The target was the predicted beta-glucosidase Psu2 from Rahnella.

Target sequence: MRSLKISSAVIYFMAKGEKLTRQQVFGQQGNPVYAIWPLGRKWGVAYHDGKRWVSLSYIPLISERDAYDCLICHYYSKF

Starting antibody Fv, with heavy (HC) and light (LC) chains each numbered sequentially: VH: QVQLVQSGAEVKKPGASVKVSCKAFGYTSLTVPIHWVRQAPGQGLEWVGWILHFSGLTRYAQKFQGRVTMTRDTSISTAYMELSRLRSDDTAVYYCARDAEGQPFTMESWGQGTMVTVSS VL: DIQMTQSPSSVSASVGDRVTIACQASQYIKNNLNWYQQRPGKAPQLLIYAASTLHSGVPSRFSGSGSGTDFTLTINSLQPEDFATYYCQQRNTLPLTFGGGTKLEIK

All structures and effects on binding described here were predicted by computer, and none was measured.

In step 1, HC Leu57Val in CDR-H2 ranked lower than the starting sequence. Leucine had rested against target Tyr76 and Ser77, two helical residues, whereas the valine variant could not be placed reliably on the target. Valine is also hydrophobic, but it is shorter and branches next to the backbone, so it may have been unable to reach the same surface. The starting design remained the parent sequence.

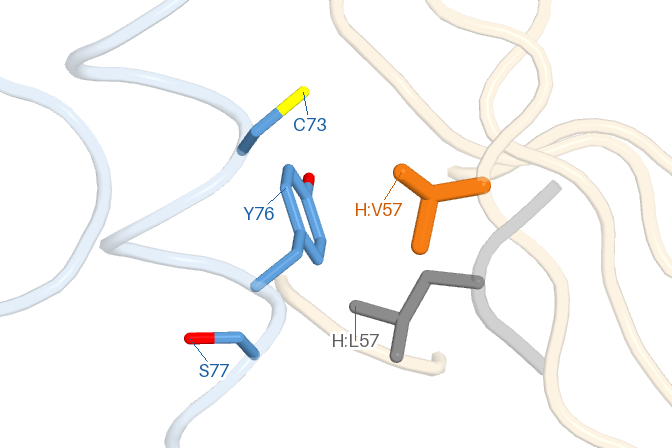
HC Leu57Val, with the old side chain in gray, the new one in orange, and target Cys73, Tyr76 and Ser77 in blue. Throughout, dashed lines are the polar contacts of just the one model drawn; a bond that most other predictions lack is treated as absent in the text.

Step 2, HC Leu52Met in the same loop, was predicted to be deleterious. The leucine had packed against target Cys73 and Tyr76, and no dependable model of the complex emerged with methionine. A longer, more flexible side chain may have fitted this patch of the helix less snugly than the compact leucine, which was retained.

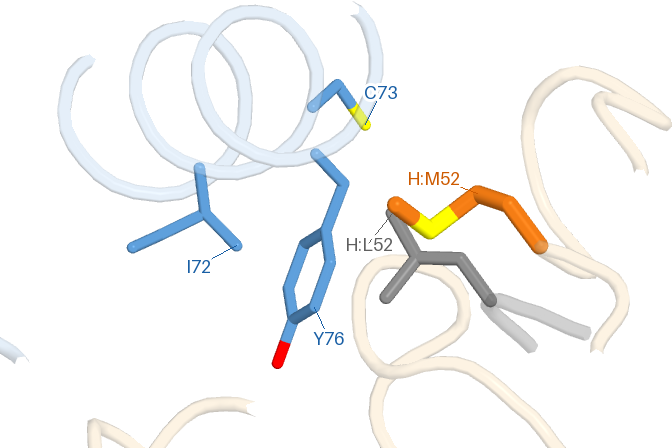
HC Leu52Met beside target Ile72, Cys73 and Tyr76.

The mutation in step 3 was HC Arg59Phe, also in CDR-H2, and it ranked far lower than the parent sequence. Arginine had formed hydrogen bonds to the backbone of target Ser77 and Phe79 while also lying against Phe79. The variant's binding mode was uncertain. A phenyl ring can supply packing but cannot donate those hydrogen bonds, which suggested that the polar end of arginine mattered here. The mutation was dropped.

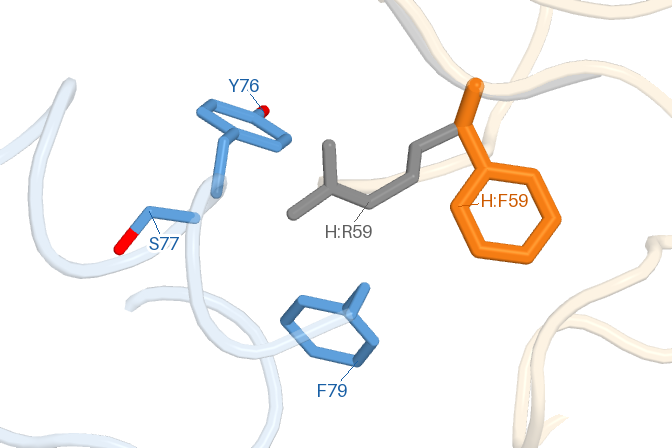
HC Arg59Phe overlaid on the parent's pose, with target Tyr76, Ser77 and Phe79.

Step 4 introduced HC Gly102Leu in CDR-H3, which was predicted to be beneficial. Glycine had only grazed target Lys5, Ile6 and Ser7, while the new leucine packed against target Leu4 on a strand. The gain probably came from a hydrophobic contact at a position that had previously had no side chain to offer. This variant became the parent sequence.

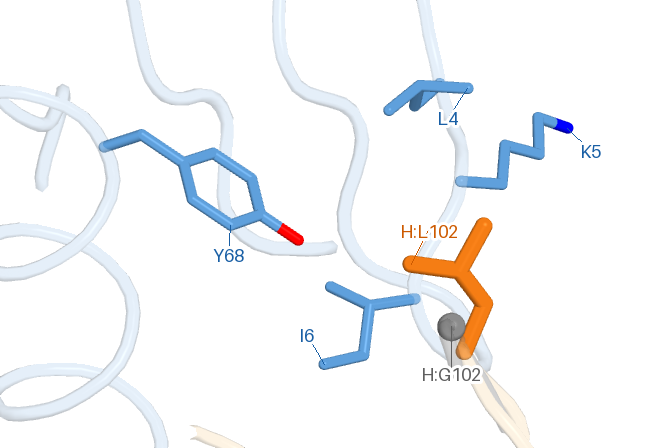
HC Gly102Leu with target Leu4, Lys5, Ile6 and Tyr68.

With HC Leu57Asp, step 5 ranked far below the new parent. The leucine's contacts with target Tyr76 and Ser77 gave way to a complex too uncertain to interpret. Aspartate is short and negatively charged, and moving it out of water to lie against an aromatic ring would be expected to carry a cost. That could explain why the penalty was large here. The mutation was not kept.

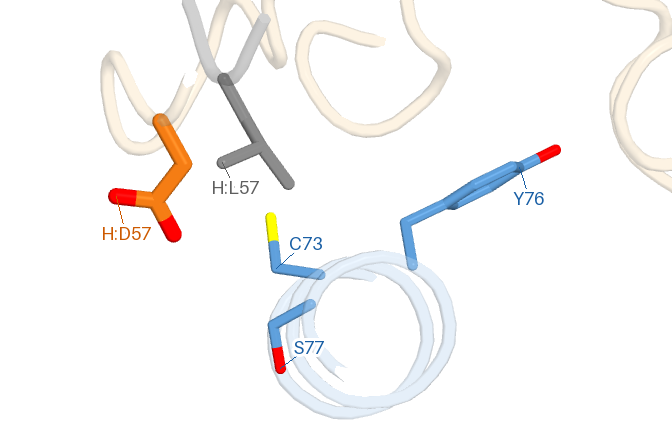
HC Leu57Asp near target Cys73, Tyr76 and Ser77.

HC Leu57Phe, tested in step 6, was predicted to be strongly deleterious. Phenylalanine preserved the nonpolar character of the residue facing target Tyr76 and Ser77, yet it yielded no trustworthy bound structure. Taken with the valine and aspartate results, this suggested that the site selected for size and shape as well as hydrophobicity, and that a rigid ring was too bulky. HC Leu57 stayed.

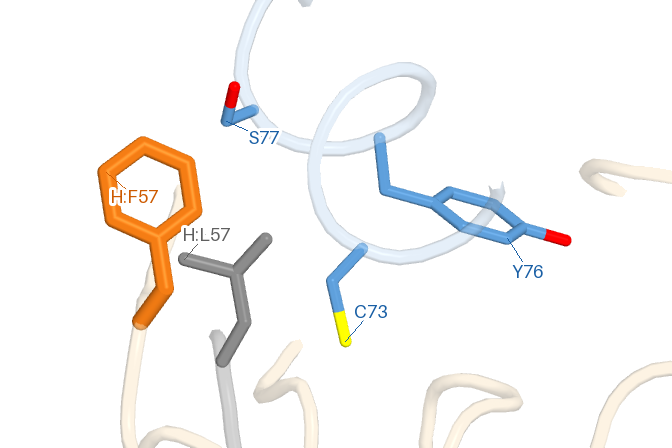
HC Leu57Phe alongside target Cys73, Tyr76 and Ser77.

Step 7 made the CDR-L2 mutation LC Thr53Asn, which was predicted to be neutral. Neither threonine nor asparagine made a persistent contact with the target, so exchanging one small polar residue for another presumably left the interface undisturbed. The parent sequence kept its threonine.

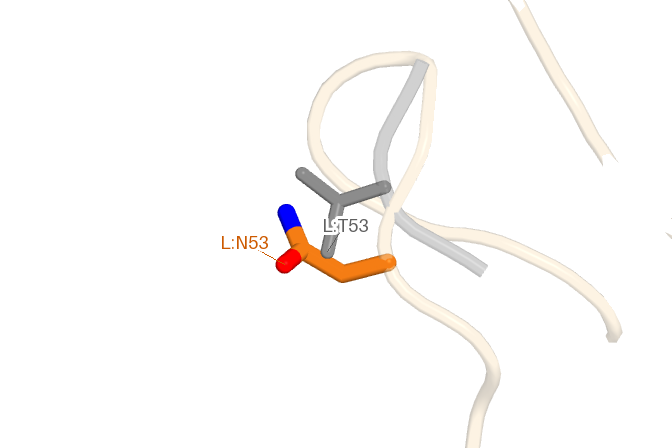
LC Thr53Asn, with no target residue near enough to be drawn.

In step 8, HC Arg59Val ranked much lower than the parent. No reliable arrangement of the complex was found to replace the one in which arginine bonded to the backbone of target Ser77 and Phe79. Valine has neither the reach nor the side-chain donors for that role. A small aliphatic residue and a large aromatic one had now both fared poorly, pointing to the missing hydrogen bonds as a likely common cause. Arginine was retained.

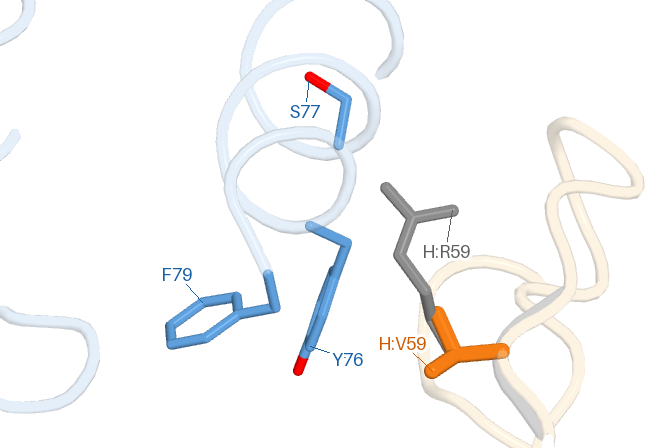
HC Arg59Val superimposed on the parent's pose, with target Tyr76, Ser77 and Phe79.

Step 9, HC Asp99Val in CDR-H3, was predicted to be deleterious. Both side chains made only glancing contact with target Tyr76, so the contacts at the mutated position did not explain the result. Elsewhere, however, HC Leu57 lost its packing against that tyrosine. The aspartate may have helped to position the surrounding loops, making the effect an indirect one. The parent sequence was unchanged.

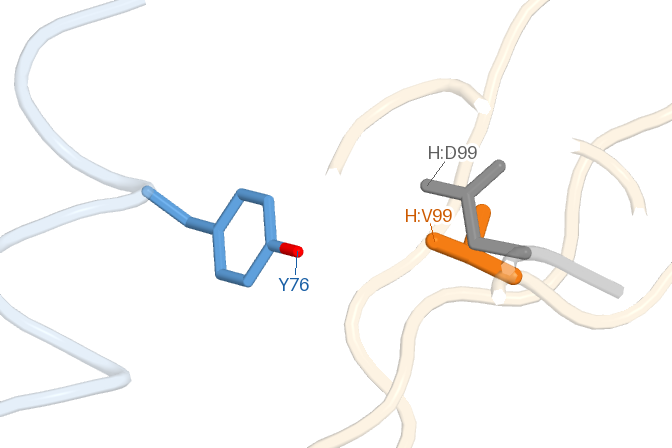
HC Asp99Val and target Tyr76.

Step 10 placed HC Pro33Phe in CDR-H1, and the variant ranked far lower. Proline had sat against target Tyr76, but with phenylalanine the antibody's position on the target was poorly defined. HC Trp50, Leu52, Leu57, Pro104 and Phe105 already surrounded the same tyrosine, so there may have been too little room for another aromatic ring. The mutation was discarded.

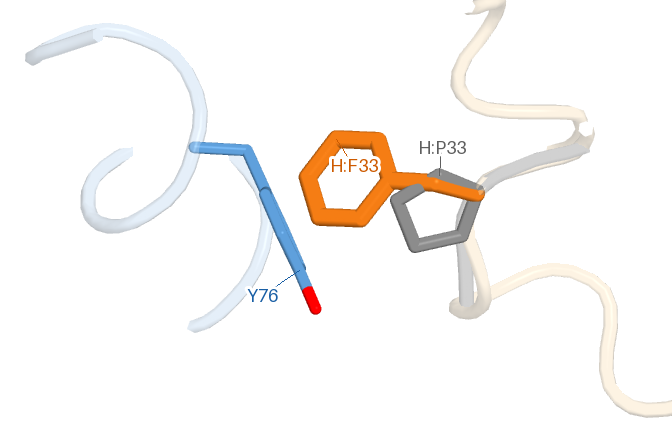
HC Pro33Phe laid over the parent's pose, next to target Tyr76.

Step 11 placed HC Pro33Leu at the same position, and the variant ranked higher. Leucine packed against target Tyr76 just as proline had, so the gain involved no new partner. One plausible reading was that leucine filled the space beside the ring more fully than proline while avoiding the bulk of phenylalanine. The mutation was carried forward, giving a parent sequence with HC Leu33 and Leu102.

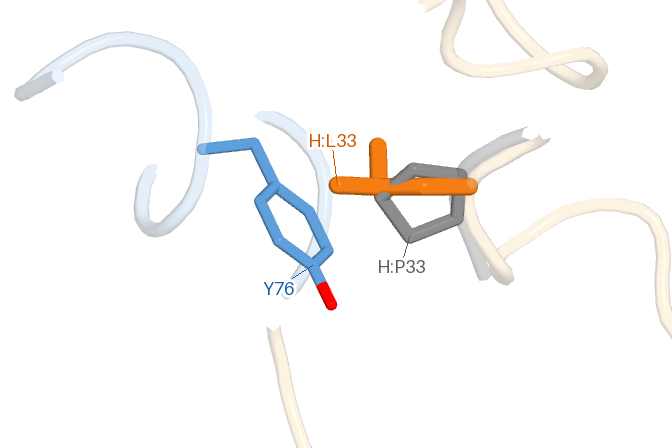
HC Pro33Leu next to target Tyr76.

For step 12, the CDR-H3 mutation HC Phe105Leu was predicted to be highly deleterious. The phenylalanine had contacted both target Tyr76 and Phe79, and the leucine variant gave no credible bound model. Although still hydrophobic, leucine lacks the broad, flat face that probably allowed a single residue to engage both aromatic neighbors. HC Phe105 was kept.

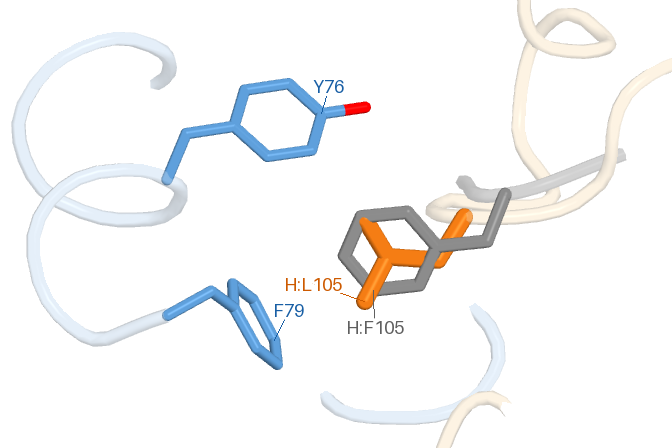
HC Phe105Leu with target Tyr76 and Phe79.

The reversion HC Leu102Gly in step 13 ranked lower than the parent. Removing the side chain removed the packing against target Leu4, and the glycine showed a backbone-to-backbone hydrogen bond with target Ser7. That bond apparently did not make up for the lost hydrophobic contact. The result agreed with step 4, now with HC Leu33 present, and HC Leu102 remained.

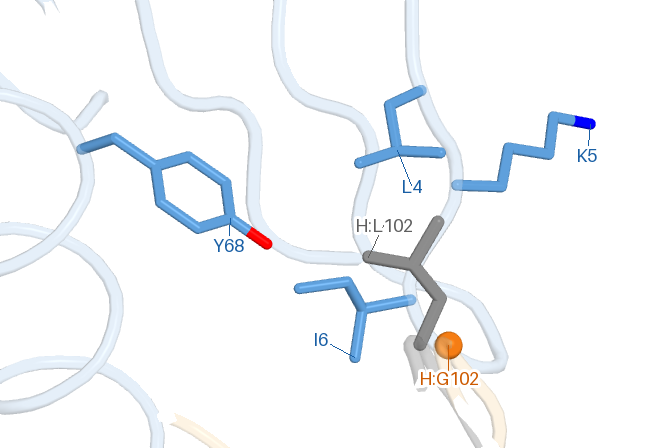
HC Leu102Gly near target Leu4, Lys5, Ile6 and Tyr68.

Step 14 applied HC Arg59Phe to the current parent sequence, where it was again predicted to be strongly deleterious. As in step 3, replacing the residue that hydrogen-bonded to target Ser77 and Phe79 left the binding mode unresolved. The leucines gained at HC positions 33 and 102 had evidently not made this arginine dispensable, and it stayed in place.

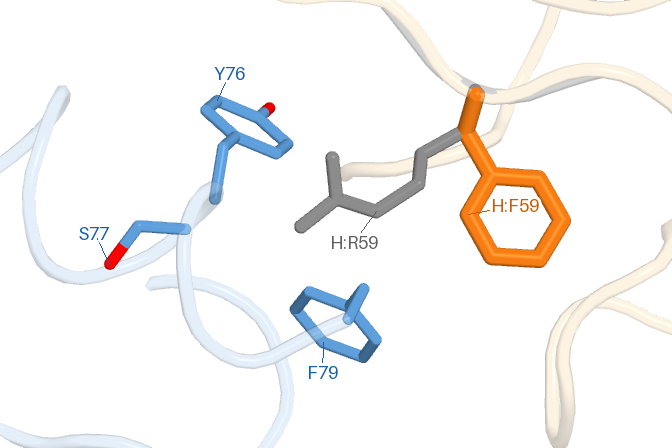
HC Arg59Phe overlaid on the pose of the current parent, with target Tyr76, Ser77 and Phe79.

In step 15, HC Phe54Val in CDR-H2 was predicted to be beneficial. Phenylalanine had lain against target Asp69 and Cys73, and valine kept only the Asp69 contact. New packing appeared nearby, however, between HC Thr31 and target Tyr68 and between HC Leu52 and target Ile72. The smaller side chain may have let CDR-H1 and CDR-H2 settle closer to the helix, outweighing the local loss. The mutation joined the parent sequence.

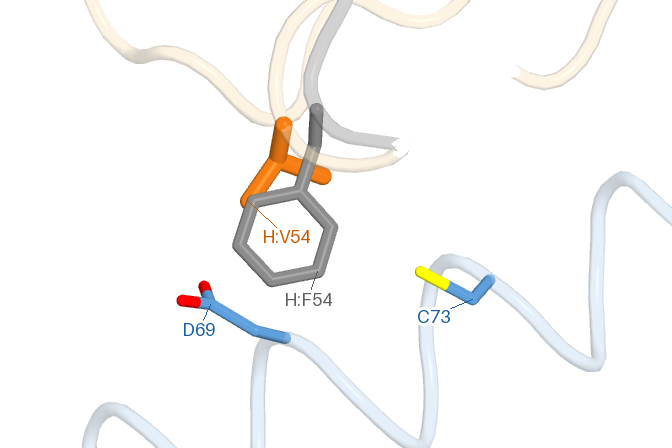
HC Phe54Val beside target Asp69 and Cys73.

Step 16 tested the reversion HC Leu33Pro, which ranked lower. Either residue packed against target Tyr76, so the identity of the contact again did not account for the difference. The preference for leucine seen in step 11 persisted alongside HC Val54, consistent with a better fit to the tyrosine or a more suitable loop conformation. Leucine was retained.

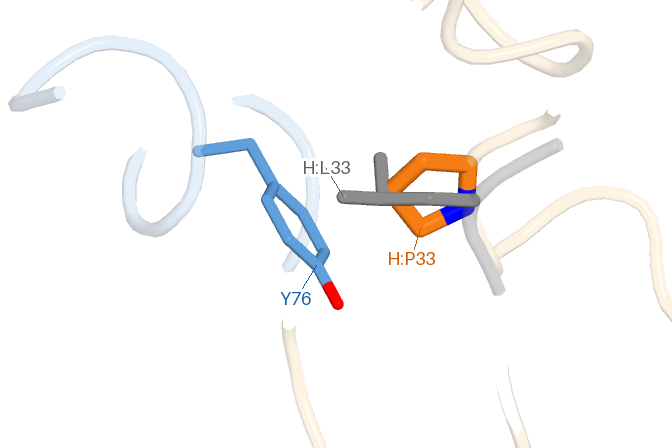
HC Leu33Pro and target Tyr76.

The best design overall was the step 15 variant, carrying HC Pro33Leu, Phe54Val and Gly102Leu with an unchanged LC. It ranked far higher than the starting sequence, and its interface was predicted with confidence.

Final sequence: VH: QVQLVQSGAEVKKPGASVKVSCKAFGYTSLTVLIHWVRQAPGQGLEWVGWILHVSGLTRYAQKFQGRVTMTRDTSISTAYMELSRLRSDDTAVYYCARDAELQPFTMESWGQGTMVTVSS VL: DIQMTQSPSSVSASVGDRVTIACQASQYIKNNLNWYQQRPGKAPQLLIYAASTLHSGVPSRFSGSGSGTDFTLTINSLQPEDFATYYCQQRNTLPLTFGGGTKLEIK

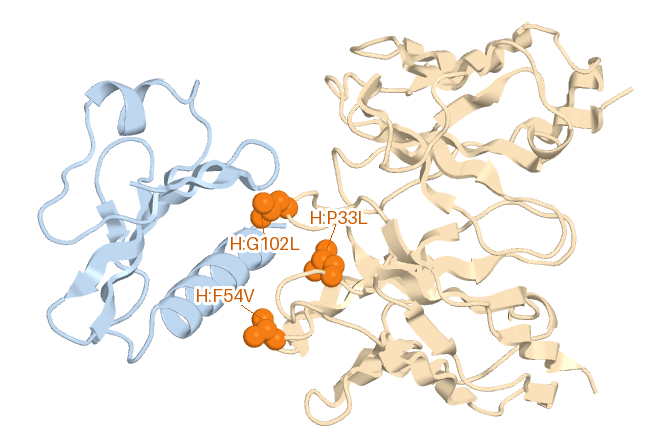
The whole final complex, with the target in pale blue, the antibody in pale orange and the side chains that differ from the start as orange spheres.

Overall, the predictions favored a close-fitting, largely hydrophobic surface around target Tyr76, built from HC Leu33, Trp50, Leu52, Leu57, Pro104 and Phe105. Leucine was the preferred residue among those tried at HC positions 33, 52 and 57. HC position 105 favored an aromatic ring spanning target Tyr76 and Phe79, and HC position 59 favored arginine, with its hydrogen bonds to the target backbone at the end of the helix. LC Leu94 also touched target Phe79, but like HC Thr31, Trp50 and Pro104 it was never varied. Away from the tyrosine, the models preferred leucine at HC position 102 to reach target Leu4, and the smaller valine over phenylalanine at HC position 54 beside target Asp69.

The changes to avoid, according to the same predictions, were nonpolar replacements for HC Arg59, phenylalanine at HC positions 33 or 57, a negative charge at HC position 57, and loss of the HC Phe105 ring. Even the conservative HC Leu57Val and Leu52Met were disfavored, as was valine in place of HC Asp99, which hardly met the target. Predicted binding appeared to depend on matching each side chain's size and shape to its site more than on adding hydrophobic bulk.